The target is Protein LURP-one-related 7 from Arabidopsis thaliana.

Target sequence: MADSETPYHPDPEDLRRIPVDLFASKKLPGLSSGDLGFADSSEHLVFILRKSSSSLKSLLDSSGVPLFSISRLHNGVWELHKGDVEKRKDLVLTVKRTSKRFSKTESEVSFAGESSENLVIKGVPFQKSCTIYSQDSIVAQTSLMYKLRQIYVGRSKFRLTIFPGSIDHSLVVAMVAIFLQG

Starting nanobody, numbered sequentially along its chain: ELQLVESGGGLVQAGGSLTVSCAASGFTFDDYAMGWSRQAPGKERELVAGITSGGSTYYADTVKGRFTISRDNAKNTLYLQMNSLKPEDTAMYYCAADELFGEWSDFDYWGQGTQVTVSG

In silico complex, binder last:
Amino acid sequence: MADSETPYHPDPEDLRRIPVDLFASKKLPGLSSGDLGFADSSEHLVFILRKSSSSLKSLLDSSGVPLFSISRLHNGVWELHKGDVEKRKDLVLTVKRTSKRFSKTESEVSFAGESSENLVIKGVPFQKSCTIYSQDSIVAQTSLMYKLRQIYVGRSKFRLTIFPGSIDHSLVVAMVAIFLQG
Amino acid sequence: ELQLVESGGGLVQAGGSLTVSCAASGFTFDDYAMGWSRQAPGKERELVAGITSGGSTYYADTVKGRFTISRDNAKNTLYLQMNSLKPEDTAMYYCAADELFGEWSDFDYWGQGTQVTVSG
């Protein structure tokens, strides 16, 4: 019962399932100093990444409600828990670096519970380069927002494209936030 | 306030080695991405190496295999070990820091720099 579930049967409603772009920036209206905002293509905030302490960050929704806490363990493994940093609940996933070669890094995402599906993240964290894979399929990918420097100001730091799939967008953002820090 | 102070620059002969350091104060060092850039006379500033808060590193192609960036979080200090130095490595070397995610051009804080001169 664990292997390929079914042949492909495209759902006619998949037209509403197009890639979603989020734009990461430290300079968006309503952000506190030190926050990183993820905005949609209309520049409305969708998620907020906020530092709570030296090893602990929160992912918040647009209303400031805590969705996840992100913590780094001494052994270099990252943990994602539901809820506020002060009231951490269930462990959702862990991220562990599995390879580092020069600037290129690979990490593995392991979901808590009975899930056997692990994800792989590859990229160059310092350059905000990151691609999340589920087996051979791309779940999400970052790209740099480059423009002519002398004409443009107030830029997004990078674009995150989330492809249609079963993984919640808030989890994708959390995984990217973890990978780019580690 | 946040301060970055570079040291360890100097004159060295080609083929030699040198380590520059950056002492950081006024912030929680562990949370910051850190980097080294350099600027030679008449040239644009170039990102040389970077390191994330989690320890992932980046090196410019011109220094790969010769330079090593590291951080000592207990001492709030960033290092750049430079081996097999060439006259082309002559430059002012700057330390930089960014709180969450660093891209070289967007670093929030910079030091005053330390001069490295490679003769021969």

Every structure and binding outcome here is a computed prediction, not a measurement.

## Candidate 1

The binder takes asparagine in place of Thr28, phenylalanine in place of Ile51 and tryptophan in place of Glu103. Originally, Thr28 rests on target Ser54, Ile51 grazes target Phe126, and Glu103 grazes target Phe126, Lys128 and Lys157. Is this a gain, a loss or neutral for binding?

Result: A predicted loss, so the starting design remains the parent sequence. No reliable pose emerges to explain why.

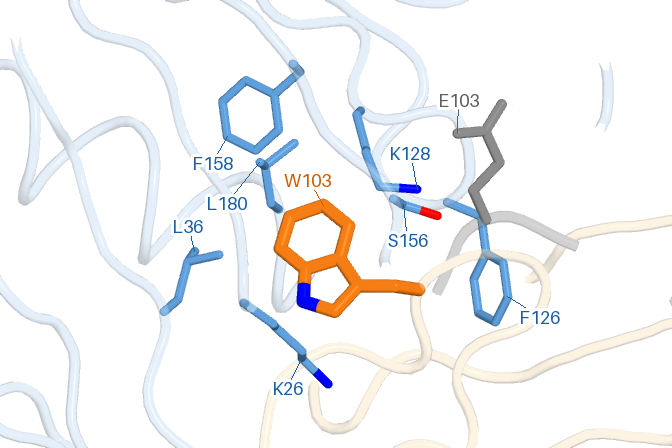
Tryptophan (orange) in place of Glu103 (gray), with target residues (blue) including Phe126 and Lys128. In every panel, a dashed line is a polar contact in that particular model; the discussion ignores those that don't recur across predictions.

## Candidate 2

The edits are serine in place of Asp31, glutamate in place of Asp98 and arginine in place of Glu99. Asp31 and Glu99 form salt bridges with target Lys51, and Asp98 with target Lys26. Could this weaken the interaction?

Result: Unlikely; it is predicted to strengthen, and this becomes the parent sequence. All three salt bridges vanish and the new residues only skim the target, so the contacts leave the gain unexplained.

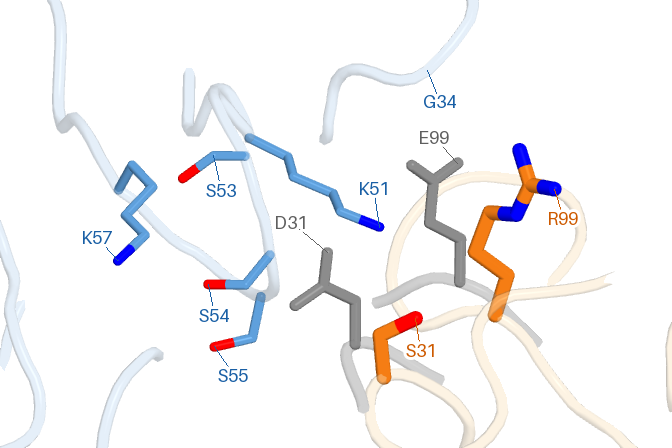
Serine in place of Asp31 and arginine in place of Glu99, with target Lys51, Ser54 and Lys57.

## Candidate 3

This candidate has arginine in place of Ala97, tryptophan in place of Leu100 and tyrosine in place of Trp104, all in CDR3. Leu100 brushes target Lys26 and Gln181; the others make no lasting contact. Does it gain or lose affinity?

Result: It loses a great deal of predicted affinity and is dropped. The pose is too uncertain to blame any one edit.

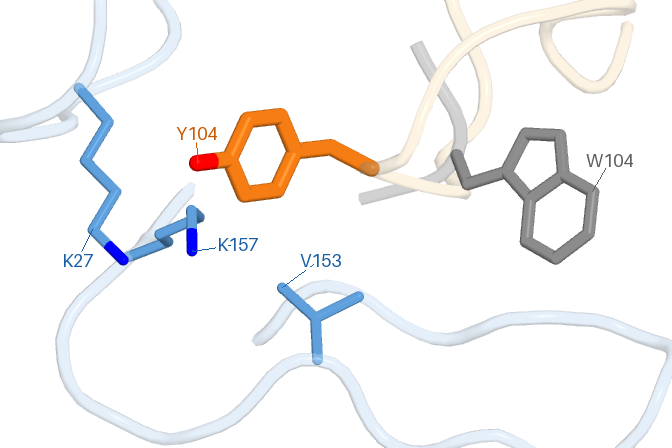
Tyrosine in place of Trp104, with the old binder overlaid on the new pose and target Lys27, Val153 and Lys157 drawn.

## Candidate 4

The binder gets glutamate in place of Ser53 in CDR2 and glutamate in place of Arg99 in CDR3. Ser53 lightly touches target Arg72 and Gln181, and Arg99 grazes target Lys26. Keep or toss?

Result: Keep; modelled binding improves, and both edits join the parent sequence. Glu53 forms salt bridges with target Lys57 and Arg72, while Glu99 regains its bridge to target Lys51. Acids plausibly suit this basic patch, though neither edit is isolated here.

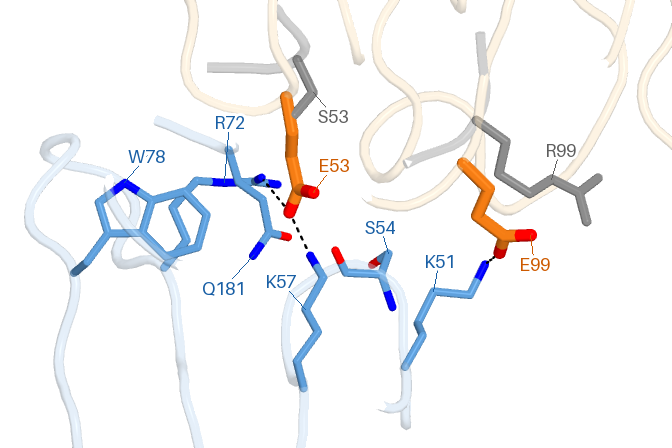
Glutamates in place of Ser53 and Arg99, with target Lys51, Lys57 and Arg72.

## Candidate 5

The edits are asparagine in place of Ser31 and glutamines in place of Glu103 and Asp106. Ser31 hydrogen-bonds to target Lys51, Glu103 rests on target Ser156, and Asp106 has no stable contact. Stronger binder, weaker binder or no change?

Result: Weaker, by prediction, so the parent sequence stays. Asn31 hydrogen-bonds to the target backbone at Ser54 and Ser55, Gln103 does so at Ser156, and Gln106 makes only faint contact. Losses elsewhere, including binder Leu47 against target Phe126, may outweigh these bonds.

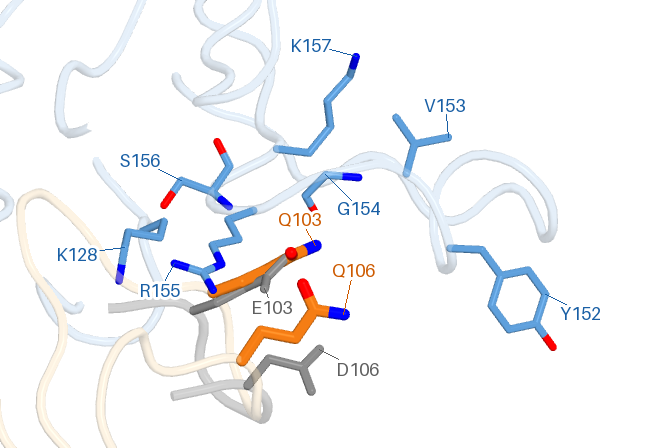
Glutamines in place of Glu103 and Asp106, with target Gly154, Arg155 and Ser156.

## Candidate 6

This candidate carries aspartate in place of Ser31, glutamine in place of Glu99, tryptophan in place of Leu100 and tyrosine in place of Ser105. Ser31 and Glu99 engage target Lys51, Leu100 lies against target Asp35, Leu49 and Lys57, and Ser105 skims target Tyr152. Do the edits reduce affinity?

Result: No, computed affinity seems steady, and the parent sequence stays. Trp100 spreads over more of the target and Tyr105 hydrogen-bonds to target Gln127. Losing the salt bridge from binder position 99 and some packing by binder Glu53 may offset this.

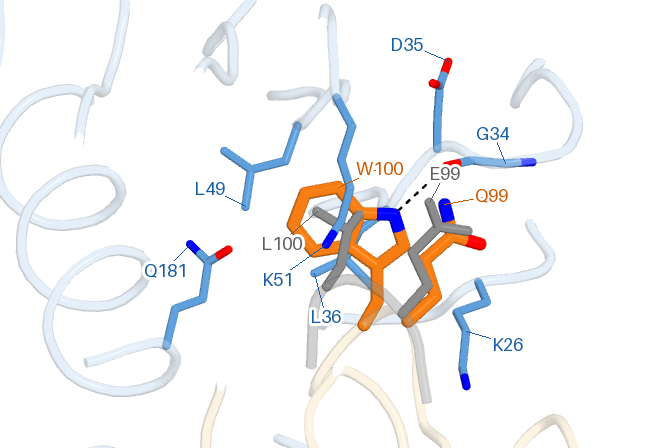
Tryptophan in place of Leu100 and glutamine in place of Glu99, with target Gly34, Leu36, Leu49 and Lys51.

## Candidate 7

CDR3 takes aspartate in place of Glu98 and tryptophan in place of Ser105. The old residues only brush target Lys26 and Tyr152, respectively. Gain, loss or neutral?

Result: A predicted loss, and neither edit is kept. Asp98 pairs with target Lys26, and Trp105 leans on target Ile151 and Arg155. However, binder Thr52 and Ser56 lose contacts with target Pro125 and Arg97, respectively, suggesting that CDR2 sits less well.

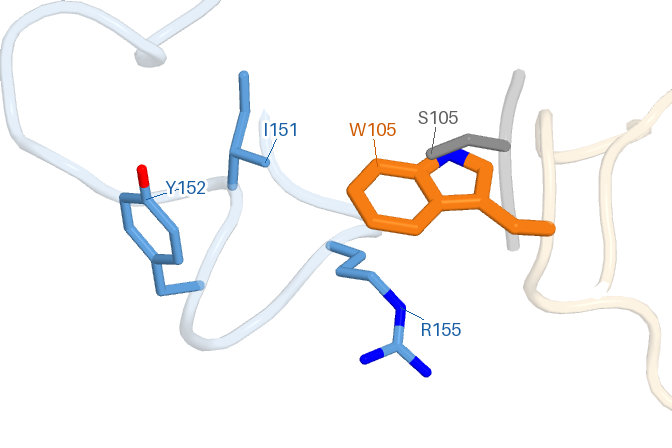
Tryptophan in place of Ser105, with target Ile151, Tyr152 and Arg155.

## Candidate 8

The sole edit is serine in place of Glu53, which forms salt bridges with target Lys57 and Arg72 and rests on target Trp78. Could this weaken the interaction?

Result: Unlikely; it is expected to stay similar, and the parent sequence keeps Glu53. Ser53 hydrogen-bonds to target Arg72 and Gln181, and the pose shifts, adding bonds to target Tyr152 that may compensate. Glu53 thus looks dispensable, hinting that Glu99 matters more in candidate 4.

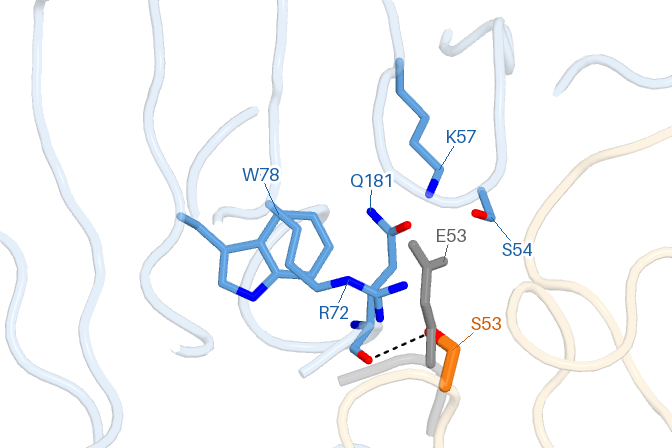
Serine in place of Glu53, with target Lys57, Arg72, Trp78 and Gln181.

## Candidate 9

The edits are aspartates in place of Ser31 and Glu98, and tryptophan in place of Leu100. Ser31 touches target Lys51 and Ser54, Glu98 grazes target Lys26, and Leu100 meets target Asp35, Leu49 and Lys57. Is affinity gained or lost?

Result: Predicted affinity is gained, making this the parent sequence. Trp100 keeps leucine's partners, adds target Lys26, Leu36, Arg50 and Lys51, and hydrogen-bonds to the backbone of target Gly34. Asp98 forms a salt bridge with target Lys26, and the Asp31 backbone bonds to target Lys51. A broad indole ring probably suits these leucines and long basic side chains, but no edit earns sole credit.

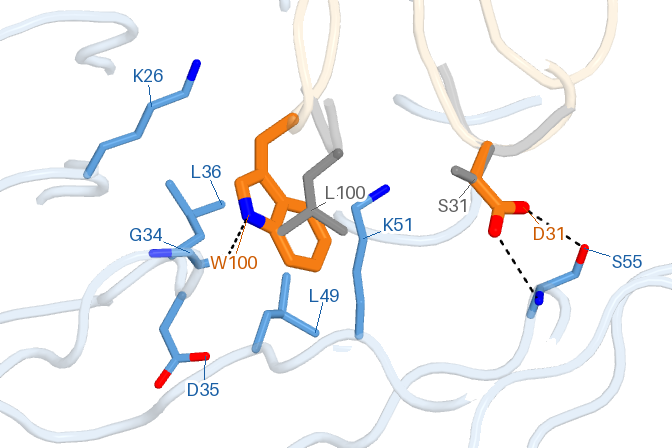
Tryptophan in place of Leu100 and aspartate in place of Ser31, with target Gly34, Leu36, Leu49, Lys51 and Ser55.

## Candidate 10

The binder takes glutamine in place of Glu99 and leucine in place of Trp104. Glu99 bonds through its backbone to target Lys51, while Trp104 has no steady partner. Keep or toss?

Result: Either; modelled binding is about the same, and the parent sequence stays. Gln99 preserves the backbone bond, which needs no charged side chain, and Leu104 only skims target Phe126 and Gln127.

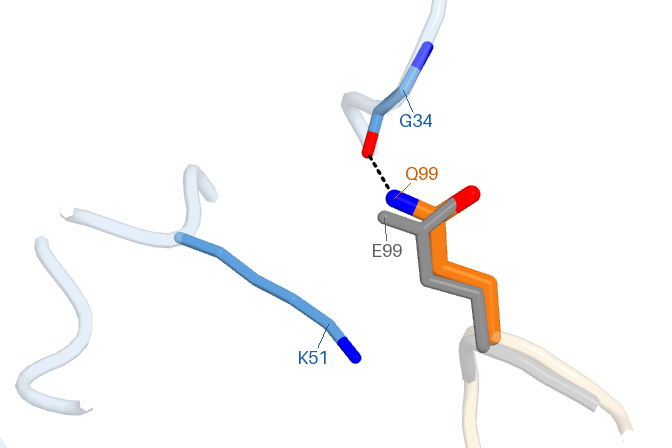
Glutamine in place of Glu99, with target Gly34 and Lys51.

## Candidate 11

This candidate has serine in place of Glu53, glutamine in place of Glu99 and tyrosine in place of Trp100. Glu53 now rests on target Gln181, Glu99 bonds to target Lys51, and Trp100 covers the patch around target Leu36 and Leu49. Stronger, weaker or unchanged?

Result: A weaker predicted binder, which is dropped. Ser53 hydrogen-bonds to target Arg72 and Gln181, and Gln99 switches to target Gly34. Tyr100 bonds to the target backbone but lacks the packing against target Lys26, Arg50 and Lys51, a possible cost of its smaller ring.

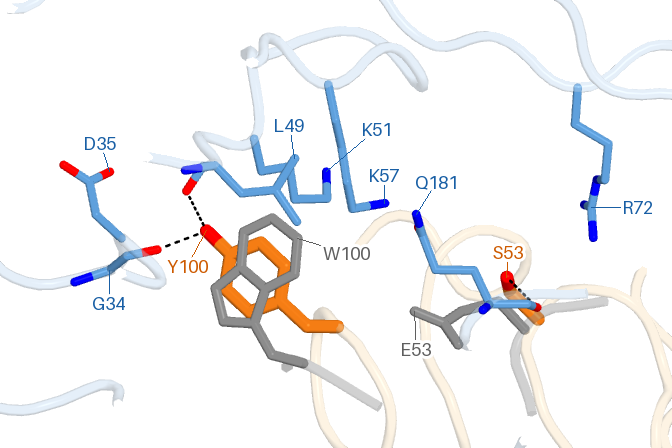
Tyrosine in place of Trp100 and serine in place of Glu53, with target Gly34, Leu49, Arg72 and Gln181.

## Candidate 12

The edits are serine in place of Asp30 in CDR1 and leucine in place of Trp104 in CDR3. Neither old residue touches the target consistently. Do they reduce affinity?

Result: No, predicted affinity seems steady, and the parent sequence stays. Ser30 finds no partner, and Leu104 settles against target Tyr146 without evident benefit.

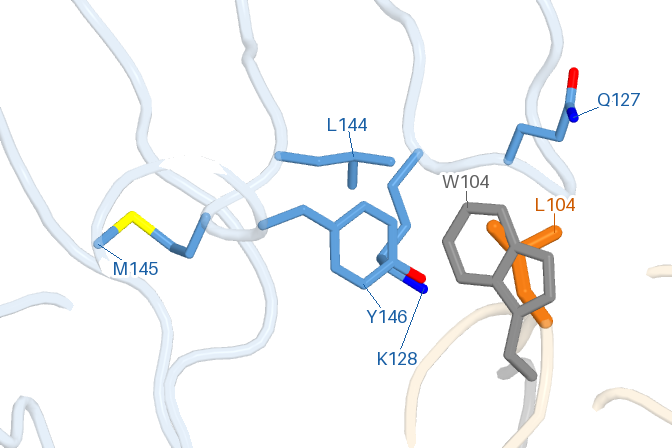
Leucine in place of Trp104, with target Leu144, Met145 and Tyr146.

## Candidate 13

The binder gets arginine in place of Phe27, glutamine in place of Glu99 and leucine in place of Trp104. Of these, only Glu99 holds a steady contact, its backbone bond to target Lys51. Gain, loss or neutral?

Result: Neutral, by prediction, so nothing is carried forward. The likely reason is that Gln99 keeps that bond while Arg27 and Leu104 remain unengaged.

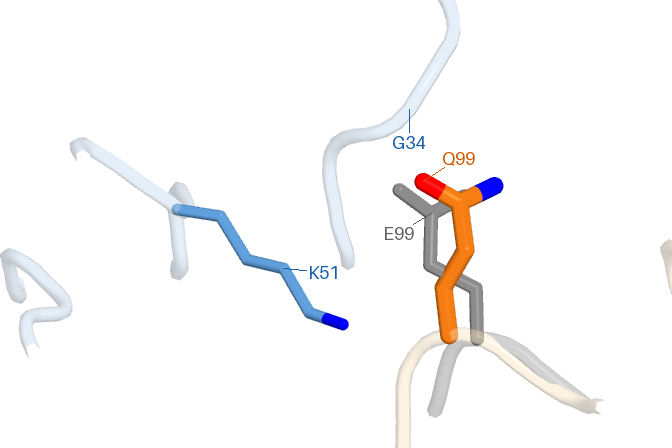
Glutamine in place of Glu99, shown with target Gly34 and Lys51.

## Candidate 14

The edits are glutamine in place of Glu99 and tyrosine in place of Trp100. Glu99 bonds to target Lys51, and Trp100 spans the target's Leu36 and Leu49 patch. Could this weaken the interaction?

Result: Yes, it is predicted to, and the parent sequence stays. Both new residues bond to the backbone of target Gly34, but Tyr100 misses target Arg50 and Lys51. Since Gln99 is tolerated in candidates 10 and 13, tyrosine is the likelier cause.

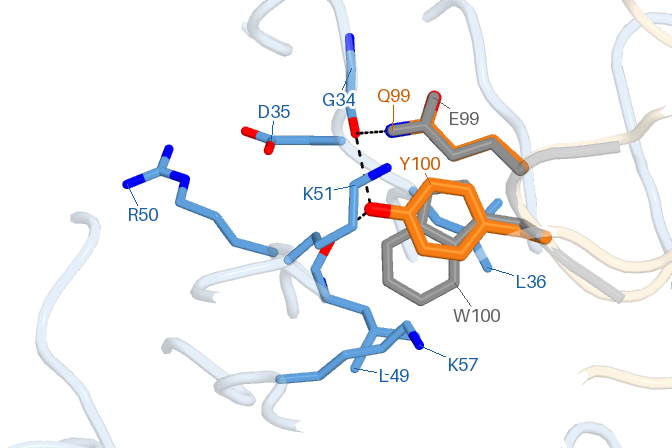
Tyrosine in place of Trp100 and glutamine in place of Glu99, with target Gly34, Leu49, Arg50 and Lys51.

## What the predictions favor

Candidate 9 is the best overall, with far better predicted binding than the start and a confidently modelled interface. Its net edits are glutamate in place of Ser53 and tryptophan in place of Leu100.

Final sequence: ELQLVESGGGLVQAGGSLTVSCAASGFTFDDYAMGWSRQAPGKERELVAGITEGGSTYYADTVKGRFTISRDNAKNTLYLQMNSLKPEDTAMYYCAADEWFGEWSDFDYWGQGTQVTVSG

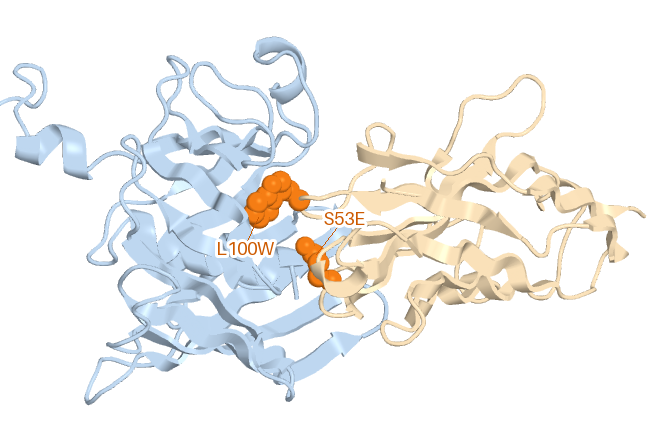
The final complex, with the target pale blue, the binder pale orange and the changed side chains, Glu53 and Trp100, as orange spheres.

The predictions favor large aromatics in CDR3: binder Trp100 across target Leu36, Leu49 and nearby basic residues, and the never-edited Phe101 against target Leu36, Phe158 and Leu180. Context matters, since Trp100 also appears in a neutral candidate and a much worse one. Acids surround this core, with binder Asp98 and Asp108 pairing with target Lys26, and binder Glu103 with target Lys128.

Binder Leu47, Thr52, Tyr58 and Phe107 gather on target Phe126, while small CDR2 residues hydrogen-bond to target Arg97, Lys100 and Gln181. Binder position 53 accepts serine or glutamate, 99 accepts glutamate or glutamine, and 104 accepts tryptophan or leucine.

The predictions argue against tyrosine at binder position 100. They also suggest caution over loosening CDR2 or replacing Glu103, although the evidence for both comes only from combined edits.